A nanobody against a phage glutaredoxin-related protein

The target was a glutaredoxin-related protein from an unclassified member of the Caudoviricetes, the tailed phages, and the sequence used may represent a single domain of it. The binder was a nanobody of 124 residues. Every structure described here was computed rather than measured, and each effect came from comparing the predicted quality of modelled interfaces.

Target sequence: MFKIYGRNGCSSCVQAKALLESKGIPLEYLSIGKDYDLQKFMSFNPSHKTFPLITRVVEGVEKYVGGLTELKEILK

Starting nanobody: QVQLVESGGGSVQAGGSLRLSCAASGSISDLVLVAWFRQAPGKGREGVAVIEGTTRYADAVKGRFTISQDNAKNTLYLQMNSLKPEDTAMYYCAASLLVDEGGDRLEESIYDYWGQGTQVTVSS

Co-folded model of the target and the binder:
């Protein structure tokens, strides 16, 4: 299962969601200010400063993946 | 919170130069994107120059304007050379904590923080 940490109006966030949905992969979409805050966003990788930020949950463990570019790489 | 305060605006003859400053304060260590925008009378606010690792400029100012920053002073600068009457506008400093992957960095809607503006008037 993937988690997408995004914001309202983020085109690349919508693309990440659509990519996972097109492959039938379970996902959770989270919006900054509604579902999480900046501190949570920065906690995964302080160098990751772009929306979306994507993680993968495997056996209850959430692991950092990257942004849309990194997601495309792991799903090809 | 981030506060931005512009200064250095004024009146100048065409062909002249001005240097705008933008002092940043507050929680500024997390800022990713800092930029200058301008709004001429009767027009929308348009991007002029931005820093995110590298510099980018609107076509209308390339070769004449230079954006830079001094991290020790938390200050963003816009050096404006060879000024033209069409450069007359209110100039705004803007900043963002996060950006959209692949987004247009000169797009006004991605900036979270804005200064009050400083007027630049270029007379012929």
């Amino acid at each position: 299962m993937f988690k997408i940490y995004g914001r309202n109006g983020c085109s690349s966030c919508v693309q990440a969601k659509a990519l996972l949905e097109s492959k039938g992969i379970p996902l959770e979409y989270l919006s900054i200010g509604k579902d999480y805050d900046l501190q949570k966003f920065m906690s995964f990788n302080p160098s990751h400063k772009t929306f979306p930020l994507i993680t993968r949950v495997v056996e209850g463990v959430e692991k950092y993946v990257g942004g849309l570019t990194e997601l495309k790489e792991i799903l090809k | 919170q981030v506060q931005l305060v512009e200064s250095g605006g004024g009146s100048v003859q065409a062909g002249g130069s001005l240097r705008l400053s933008c002092a940043a304060s507050g929680s500024i260590s997390d800022l990713v994107l800092v930029a200058w925008f301008r709004q001429a009378p009767g027009k929308g606010r348009e991007g002029v120059a931005v820093i995110e690792g590298t510099t980018r400029y609107a076509d209308a100012v390339k070769g004449r304007f230079t954006i830079s920053q001094d991290n020790a002073k938390n200050t963003l600068y816009l050096q404006m050379n060879s000024l033209k009457p069409e450069d007359t506008a209110m100039y705004y400093c803007a900043a963002s904590l996060l950006v959209d992957e692949g987004g247009d960095r000169l797009e006004e809607s991605i900036y979270d923080y804005w200064g009050q503006g400083t007027q630049v008037t270029v007379s012929s």

Residues are numbered sequentially along each chain, without an antibody numbering scheme. The site on the target drew Arg7, Gly9, Cys10, Ile32, the stretch from His48 to Pro52, and Gly67 from loops, and Ser12, Leu38, Phe41, Leu68, Thr69 and Glu70 from helices. It offered a mixture of hydrophobic side chains, charges and accessible backbone.

The starting nanobody met this surface mainly through its CDR3 loop. Its Leu98 lay against the target's Leu38, Phe41, Lys49 and Phe51, and its Val99 paired backbone to backbone with Lys49 and Phe51. Next in the loop, Asp100 formed a salt bridge with the target's Arg7 and touched Cys10, while Glu101 made hydrogen bonds to Ser12, Phe51, Leu68 and Thr69. From CDR1, Val32 rested on the target's Lys49. Each trial was made on the best design so far, here called the working design, and was compared with it.

With V32A in place in the first trial, predicted binding rose. The alanine still packed against the target's Lys49, as the valine had, and the backbone of the binder's Ser29 gained a hydrogen bond to the same lysine. Trimming a branched side chain to a methyl group may have let CDR1 settle more favorably around Lys49 without giving up the original contact. The mutation entered the working design.

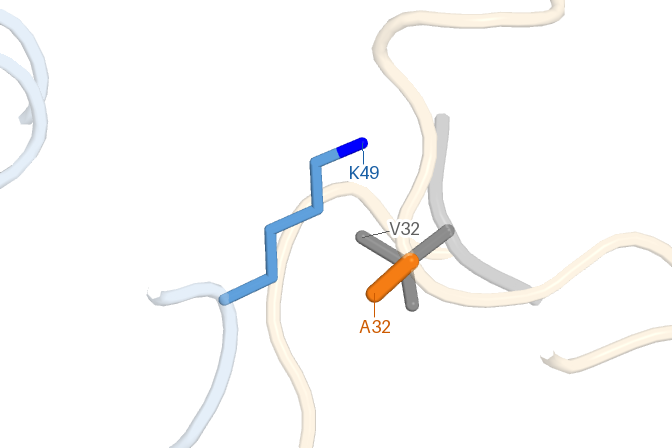
V32A beside the target's Lys49, with the old side chain in gray, the new one in orange and the target in blue. Only one of the repeated predictions is pictured each time, with dashes for its possible hydrogen bonds; the text goes by what most predictions agree on, which may be fewer bonds.

The L31F variant was assessed next, and its computed binding was on par with that of the working design. Leu31, in CDR1, only grazed the target's Lys49, and phenylalanine did no more. A larger hydrophobic group apparently had little to bury itself against at this edge of the interface, and leucine was retained.

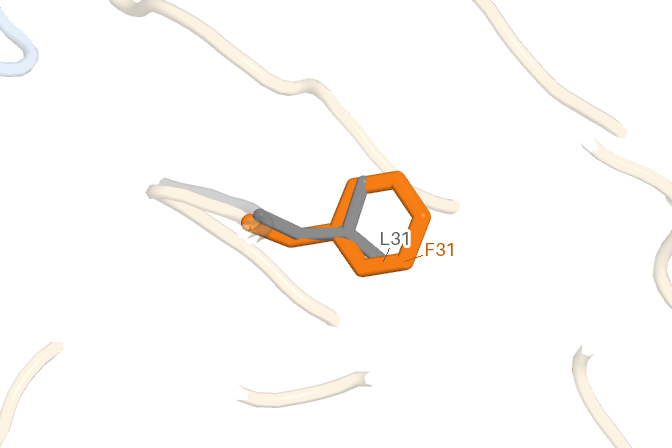
L31F in the binder, with no target residue near enough to be drawn.

In the E101D variant, modelled recognition of the target was poorer than in the working design. Glu101 had packed on the target's Leu68, and its side chain had hydrogen-bonded to Thr69 and to the backbone of both Leu68 and Thr69. Aspartate lost all of these, keeping only the bonds from its own backbone to Ser12 and Phi51's counterpart groups. It carries the same charge on a chain shorter by one methylene, so the likely fault was insufficient reach. It also no longer lay close to the like charge of the target's Glu70, but any relief seemed too small to compensate. Glutamate stayed.

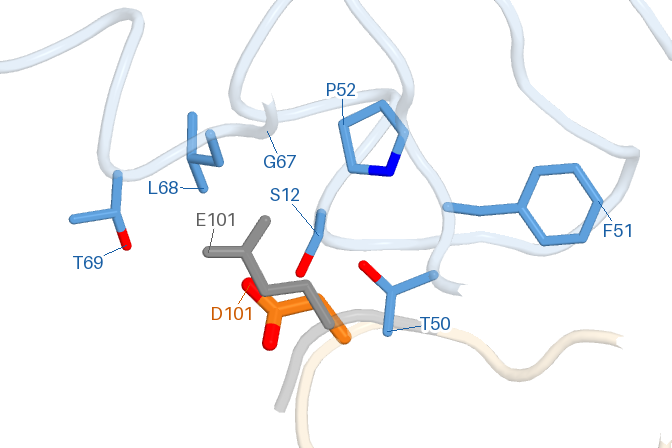
E101D among the target's Ser12, Thr50, Phe51, Pro52, Gly67, Leu68 and Thr69.

S96A probably made no difference to predicted binding. Neither serine nor alanine at this CDR3 position held a steady contact with the target, so removing the hydroxyl broke no bond across the interface. The binder's neighboring Leu97 came to pack on the target's Leu38, but this brought no overall gain, and the mutation was set aside.

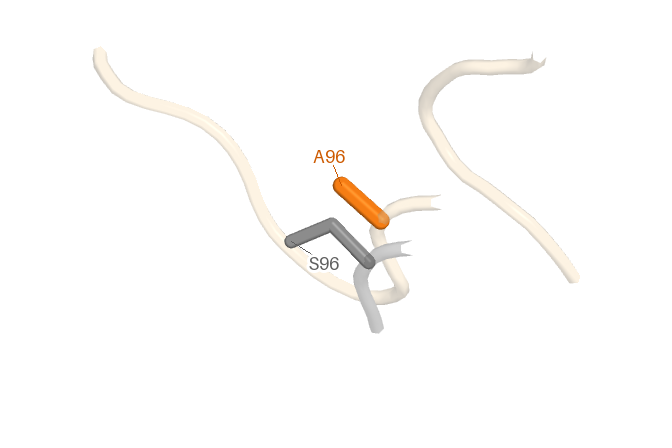
S96A in the binder, with no target residue within drawing range.

Carrying L98E, the binder was expected to attach far less firmly. Leu98 had been seated among the target's Leu38, Phe41, Phe51 and Lys49, whereas the glutamate variant could not be placed reliably on the target at all. The nearby lysine might seem to invite an acid, but the rest of this patch is hydrophobic. Burying a carboxylate there would mean stripping away its water with little in return, a plausible cause of the loss. Leucine was kept.

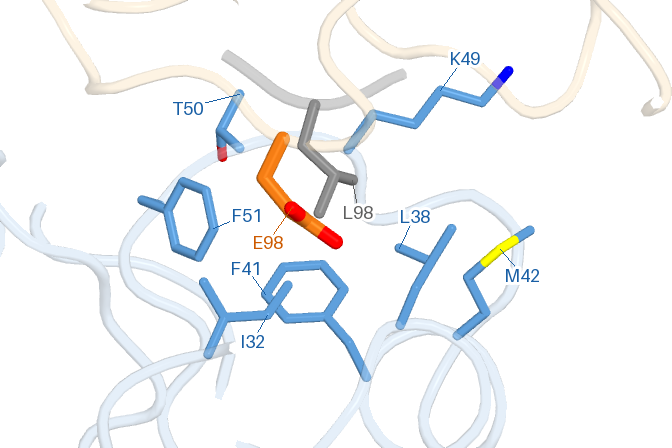
L98E with the target's Ile32, Leu38, Phe41, Met42, Lys49, Thr50 and Phe51.

Following L31S+D100S, the binder was predicted to bind much more weakly. No dependable arrangement of the complex emerged, so the new contacts were unknown. Leu31 had been only marginally in touch with the target's Lys49, while Asp100 had paired with Arg7 and packed on Cys10. An uncharged serine cannot form that salt bridge, which made D100S a natural suspect, but the two mutations were not separated and either could have contributed. Neither was adopted.

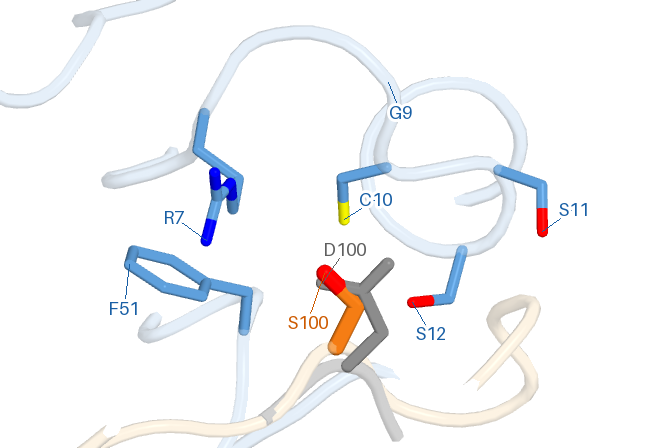
D100S near the target's Arg7, Gly9, Cys10, Ser11, Ser12 and Phe51.

With L98F+E101L in place, computed binding fell steeply. Here too the binder found no well-defined position on the target. Phenylalanine put a broad, rigid ring where Leu98 had fitted against Leu38, Phe41, Lys49 and Phe51, and leucine at 101 had no polar group to replace the glutamate's hydrogen bonds with Leu68 and Thr69. Poor shape, lost bonds or both could have been responsible, and the pair was discarded.

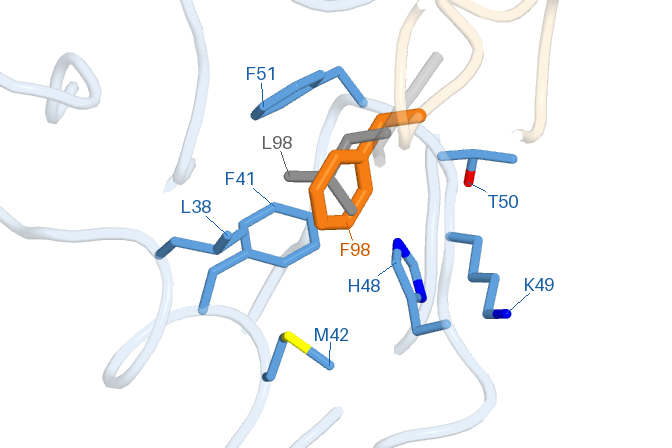
L98F with the target's Leu38, Phe41, Met42, His48, Lys49, Thr50 and Phe51.

For the L33V variant, modelled binding was stronger than that of the working design. This CDR1 residue had no lasting contact with the target before or after the change, so the contacts did not explain the gain. A smaller, beta-branched side chain might have altered how the binder supported its own loops, though that remained conjecture. L33V joined V32A in the working design.

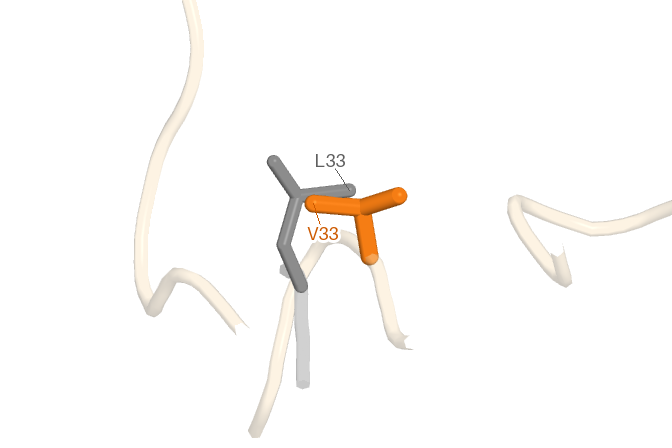
L33V in the binder, with no target residue close enough to appear.

In the L97Y variant, predicted recognition improved over the working design. Leu97 had merely brushed the target's Leu38 and Lys49, whereas tyrosine packed properly against Leu38. Its flat ring probably covered more of that hydrophobic side chain, extending the patch already engaged by the binder's Leu98. The mutation was carried forward.

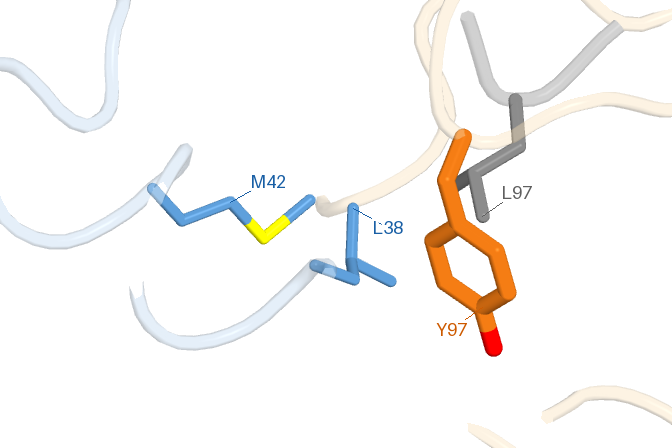
L97Y beside the target's Leu38 and Met42.

V99F+E101G probably impaired binding severely, to judge from the prediction. The variant had no trustworthy placement on the target. Val99 had bonded through its backbone to Lys49 and Phe51, and although phenylalanine has the same backbone groups, its bulk could have prevented so close an approach. Glycine at 101 removed the whole side chain that had reached Leu68 and Thr69, and may also have loosened the loop. The loss could not be assigned to either mutation alone, and both were dropped.

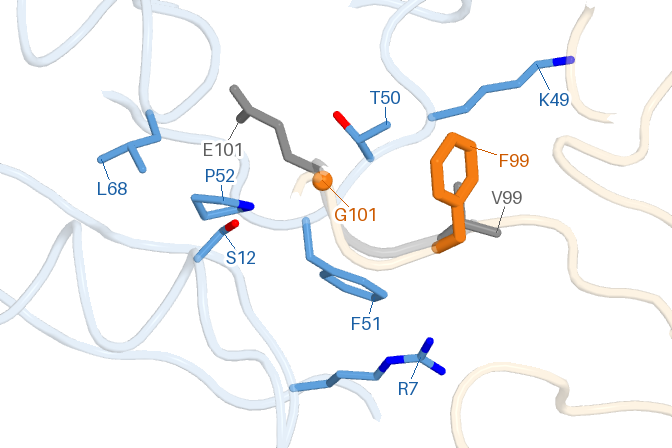
V99F+E101G with the target's Arg7, Ser12, Lys49, Thr50, Phe51, Pro52 and Leu68.

Carrying L31D, the binder was computed to attach much less firmly. Where leucine had hardly touched the target's Lys49, aspartate packed against it and formed a salt bridge. At the same time, the binder's Ser29 lost its backbone hydrogen bond to that lysine, and Ala32 lost its packing. The new ion pair seemed to come at the price of a better arrangement of CDR1 around Lys49, one that a hydrophobic residue at 31 had left undisturbed. The result also showed that position 31 could matter on its own, another reason not to blame the earlier double serine variant solely on D100S. Leucine remained.

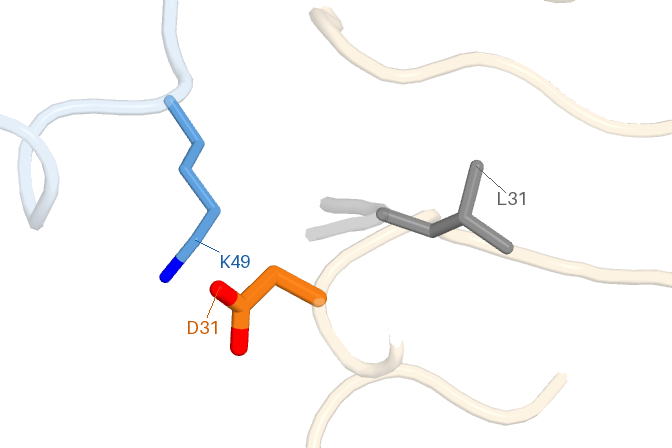
L31D next to the target's Lys49.

Following L106F+I110Q, the binder was expected to bind more strongly. Neither CDR3 position had been in steady contact with the target. Phe106 still was not, and Gln110 only skimmed Arg7. The clearer changes lay elsewhere: the binder's Asp112 gained a salt bridge with the target's Arg7, and Asp30 replaced Ser29 in making a backbone hydrogen bond to Lys49. The pair may have reshaped CDR3 so that another acid could approach the arginine, but neither mutation could be credited individually. Both passed into the working design.

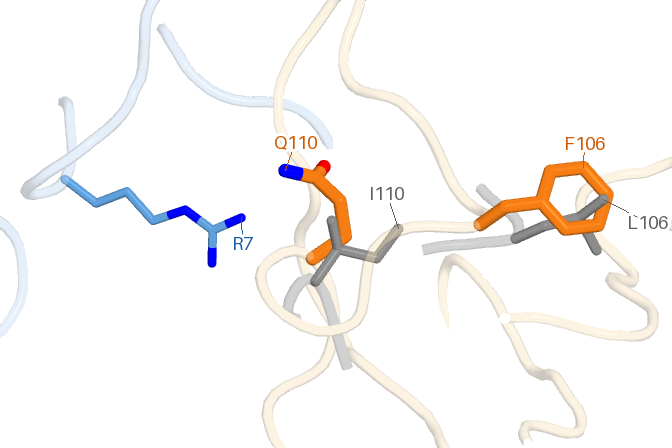
L106F+I110Q with the target's Arg7.

With E101Y in place, predicted binding stayed level. Tyrosine preserved the backbone bonds to the target's Ser12 and Phe51, the packing on Leu68 and a hydrogen bond to Thr69. It gave up the bonds to the backbone of Leu68 and Thr69, but added packing on Ser12 and put no negative charge near Glu70. These changes appeared to balance. Taken with the aspartate result, this suggested that length and a polar tip mattered more here than charge. With no gain, glutamate was retained.

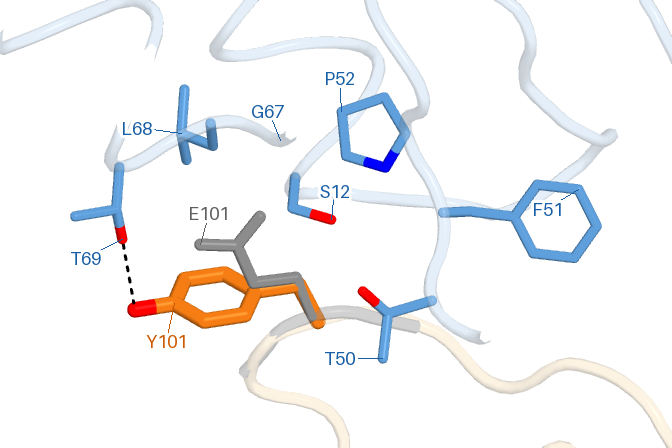
E101Y among the target's Ser12, Thr50, Phe51, Pro52, Gly67, Leu68 and Thr69.

When the L98W variant was assessed, its modelled binding was far weaker than that of the working design. Tryptophan touched the same target residues as leucine and reached Met42 as well. However, the binder's Tyr97 came off Leu38, and Asp112 lost its salt bridge with Arg7. The large indole probably found room only by displacing other parts of CDR3, so that a wider local contact made a poorer interface overall. Leucine again stayed.

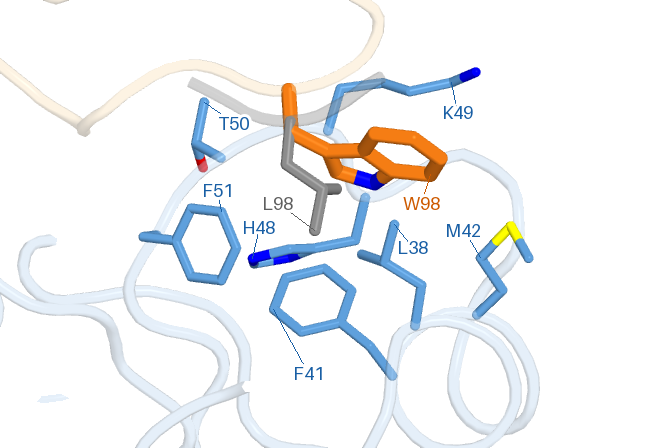
L98W with the target's Leu38, Phe41, Met42, His48, Lys49, Thr50 and Phe51.

In the L31F variant, now made on the updated working design, computed recognition was equal to that with leucine. Either side chain made only glancing contact with the target's Lys49. The intervening mutations had evidently created no use for an aromatic ring here, and it was not taken up.

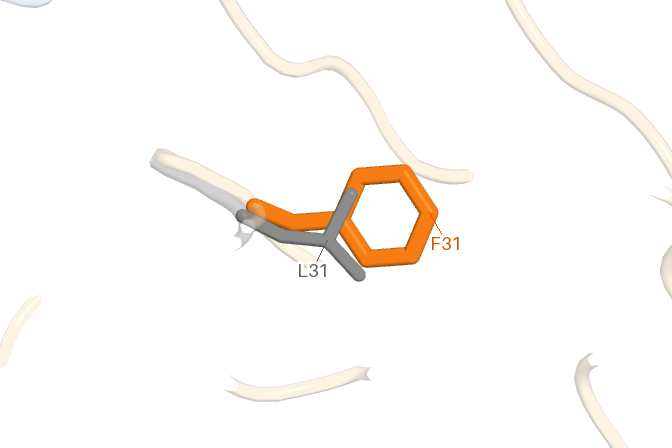
L31F on the updated working design, with no target residue near enough to be shown.

Y97W probably left predicted binding unchanged. Tryptophan packed on the target's Leu38 just as tyrosine had, and found no further partner. One ring seemed sufficient to cover the available surface, although this position accepted an indole that its neighbor at 98 had not. Tyrosine was kept.

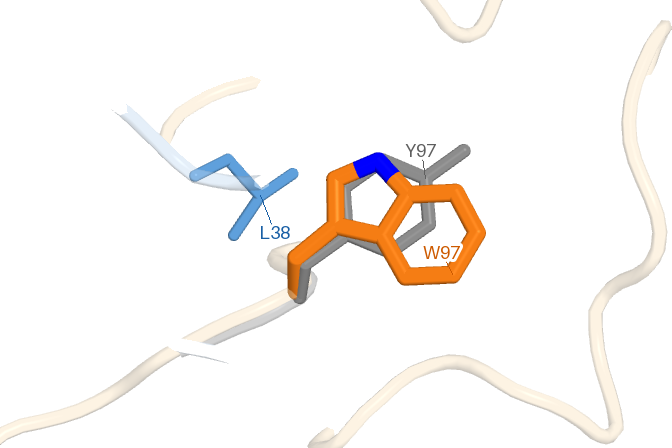
Y97W against the target's Leu38.

The best design overall carried V32A+L33V+L97Y+L106F+I110Q. Its predicted binding was far stronger than that of the starting nanobody, and its interface was modelled with confidence. The residues from 98 to 101 were unchanged, and all the accepted mutations lay around them.

Final nanobody: QVQLVESGGGSVQAGGSLRLSCAASGSISDLAVVAWFRQAPGKGREGVAVIEGTTRYADAVKGRFTISQDNAKNTLYLQMNSLKPEDTAMYYCAASYLVDEGGDRFEESQYDYWGQGTQVTVSS

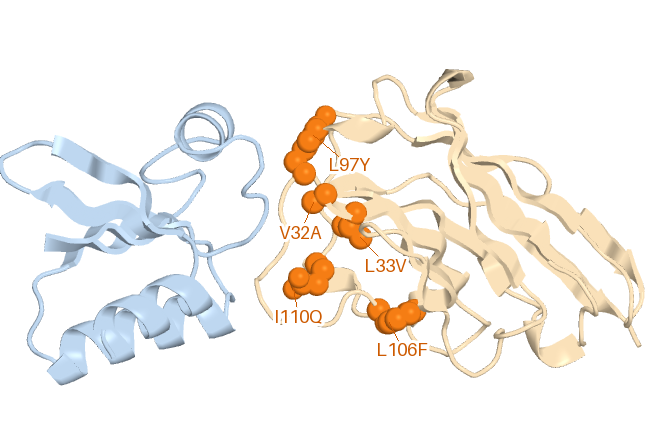
The whole final complex, with the target in pale blue, the binder in pale orange and the side chains that differ from the start as orange spheres.

For this target, the predictions favored an interface carried by binder positions 98 to 101. Position 98 called for a moderately sized hydrophobic residue, leucine, against the target's Leu38, Phe41, Lys49 and Phe51. Val99 supplied backbone pairing with Lys49 and Phe51, and Asp100 an acid for Arg7, though neither was varied alone. Position 101 needed a long side chain with a polar end, glutamate or tyrosine, to reach Leu68 and Thr69.

Around that core, the predictions favored tyrosine or tryptophan at 97 over the target's Leu38, a small alanine at 32 against Lys49, valine at 33, and Phe106 together with Gln110, a pair that came with a salt bridge from the binder's Asp112 to Arg7. Leucine and phenylalanine served equally at 31. The changes to avoid were an acidic or very bulky residue at 98, a shortened side chain at 101, and aspartate at 31, and more generally any new contact gained by giving up those already made nearby.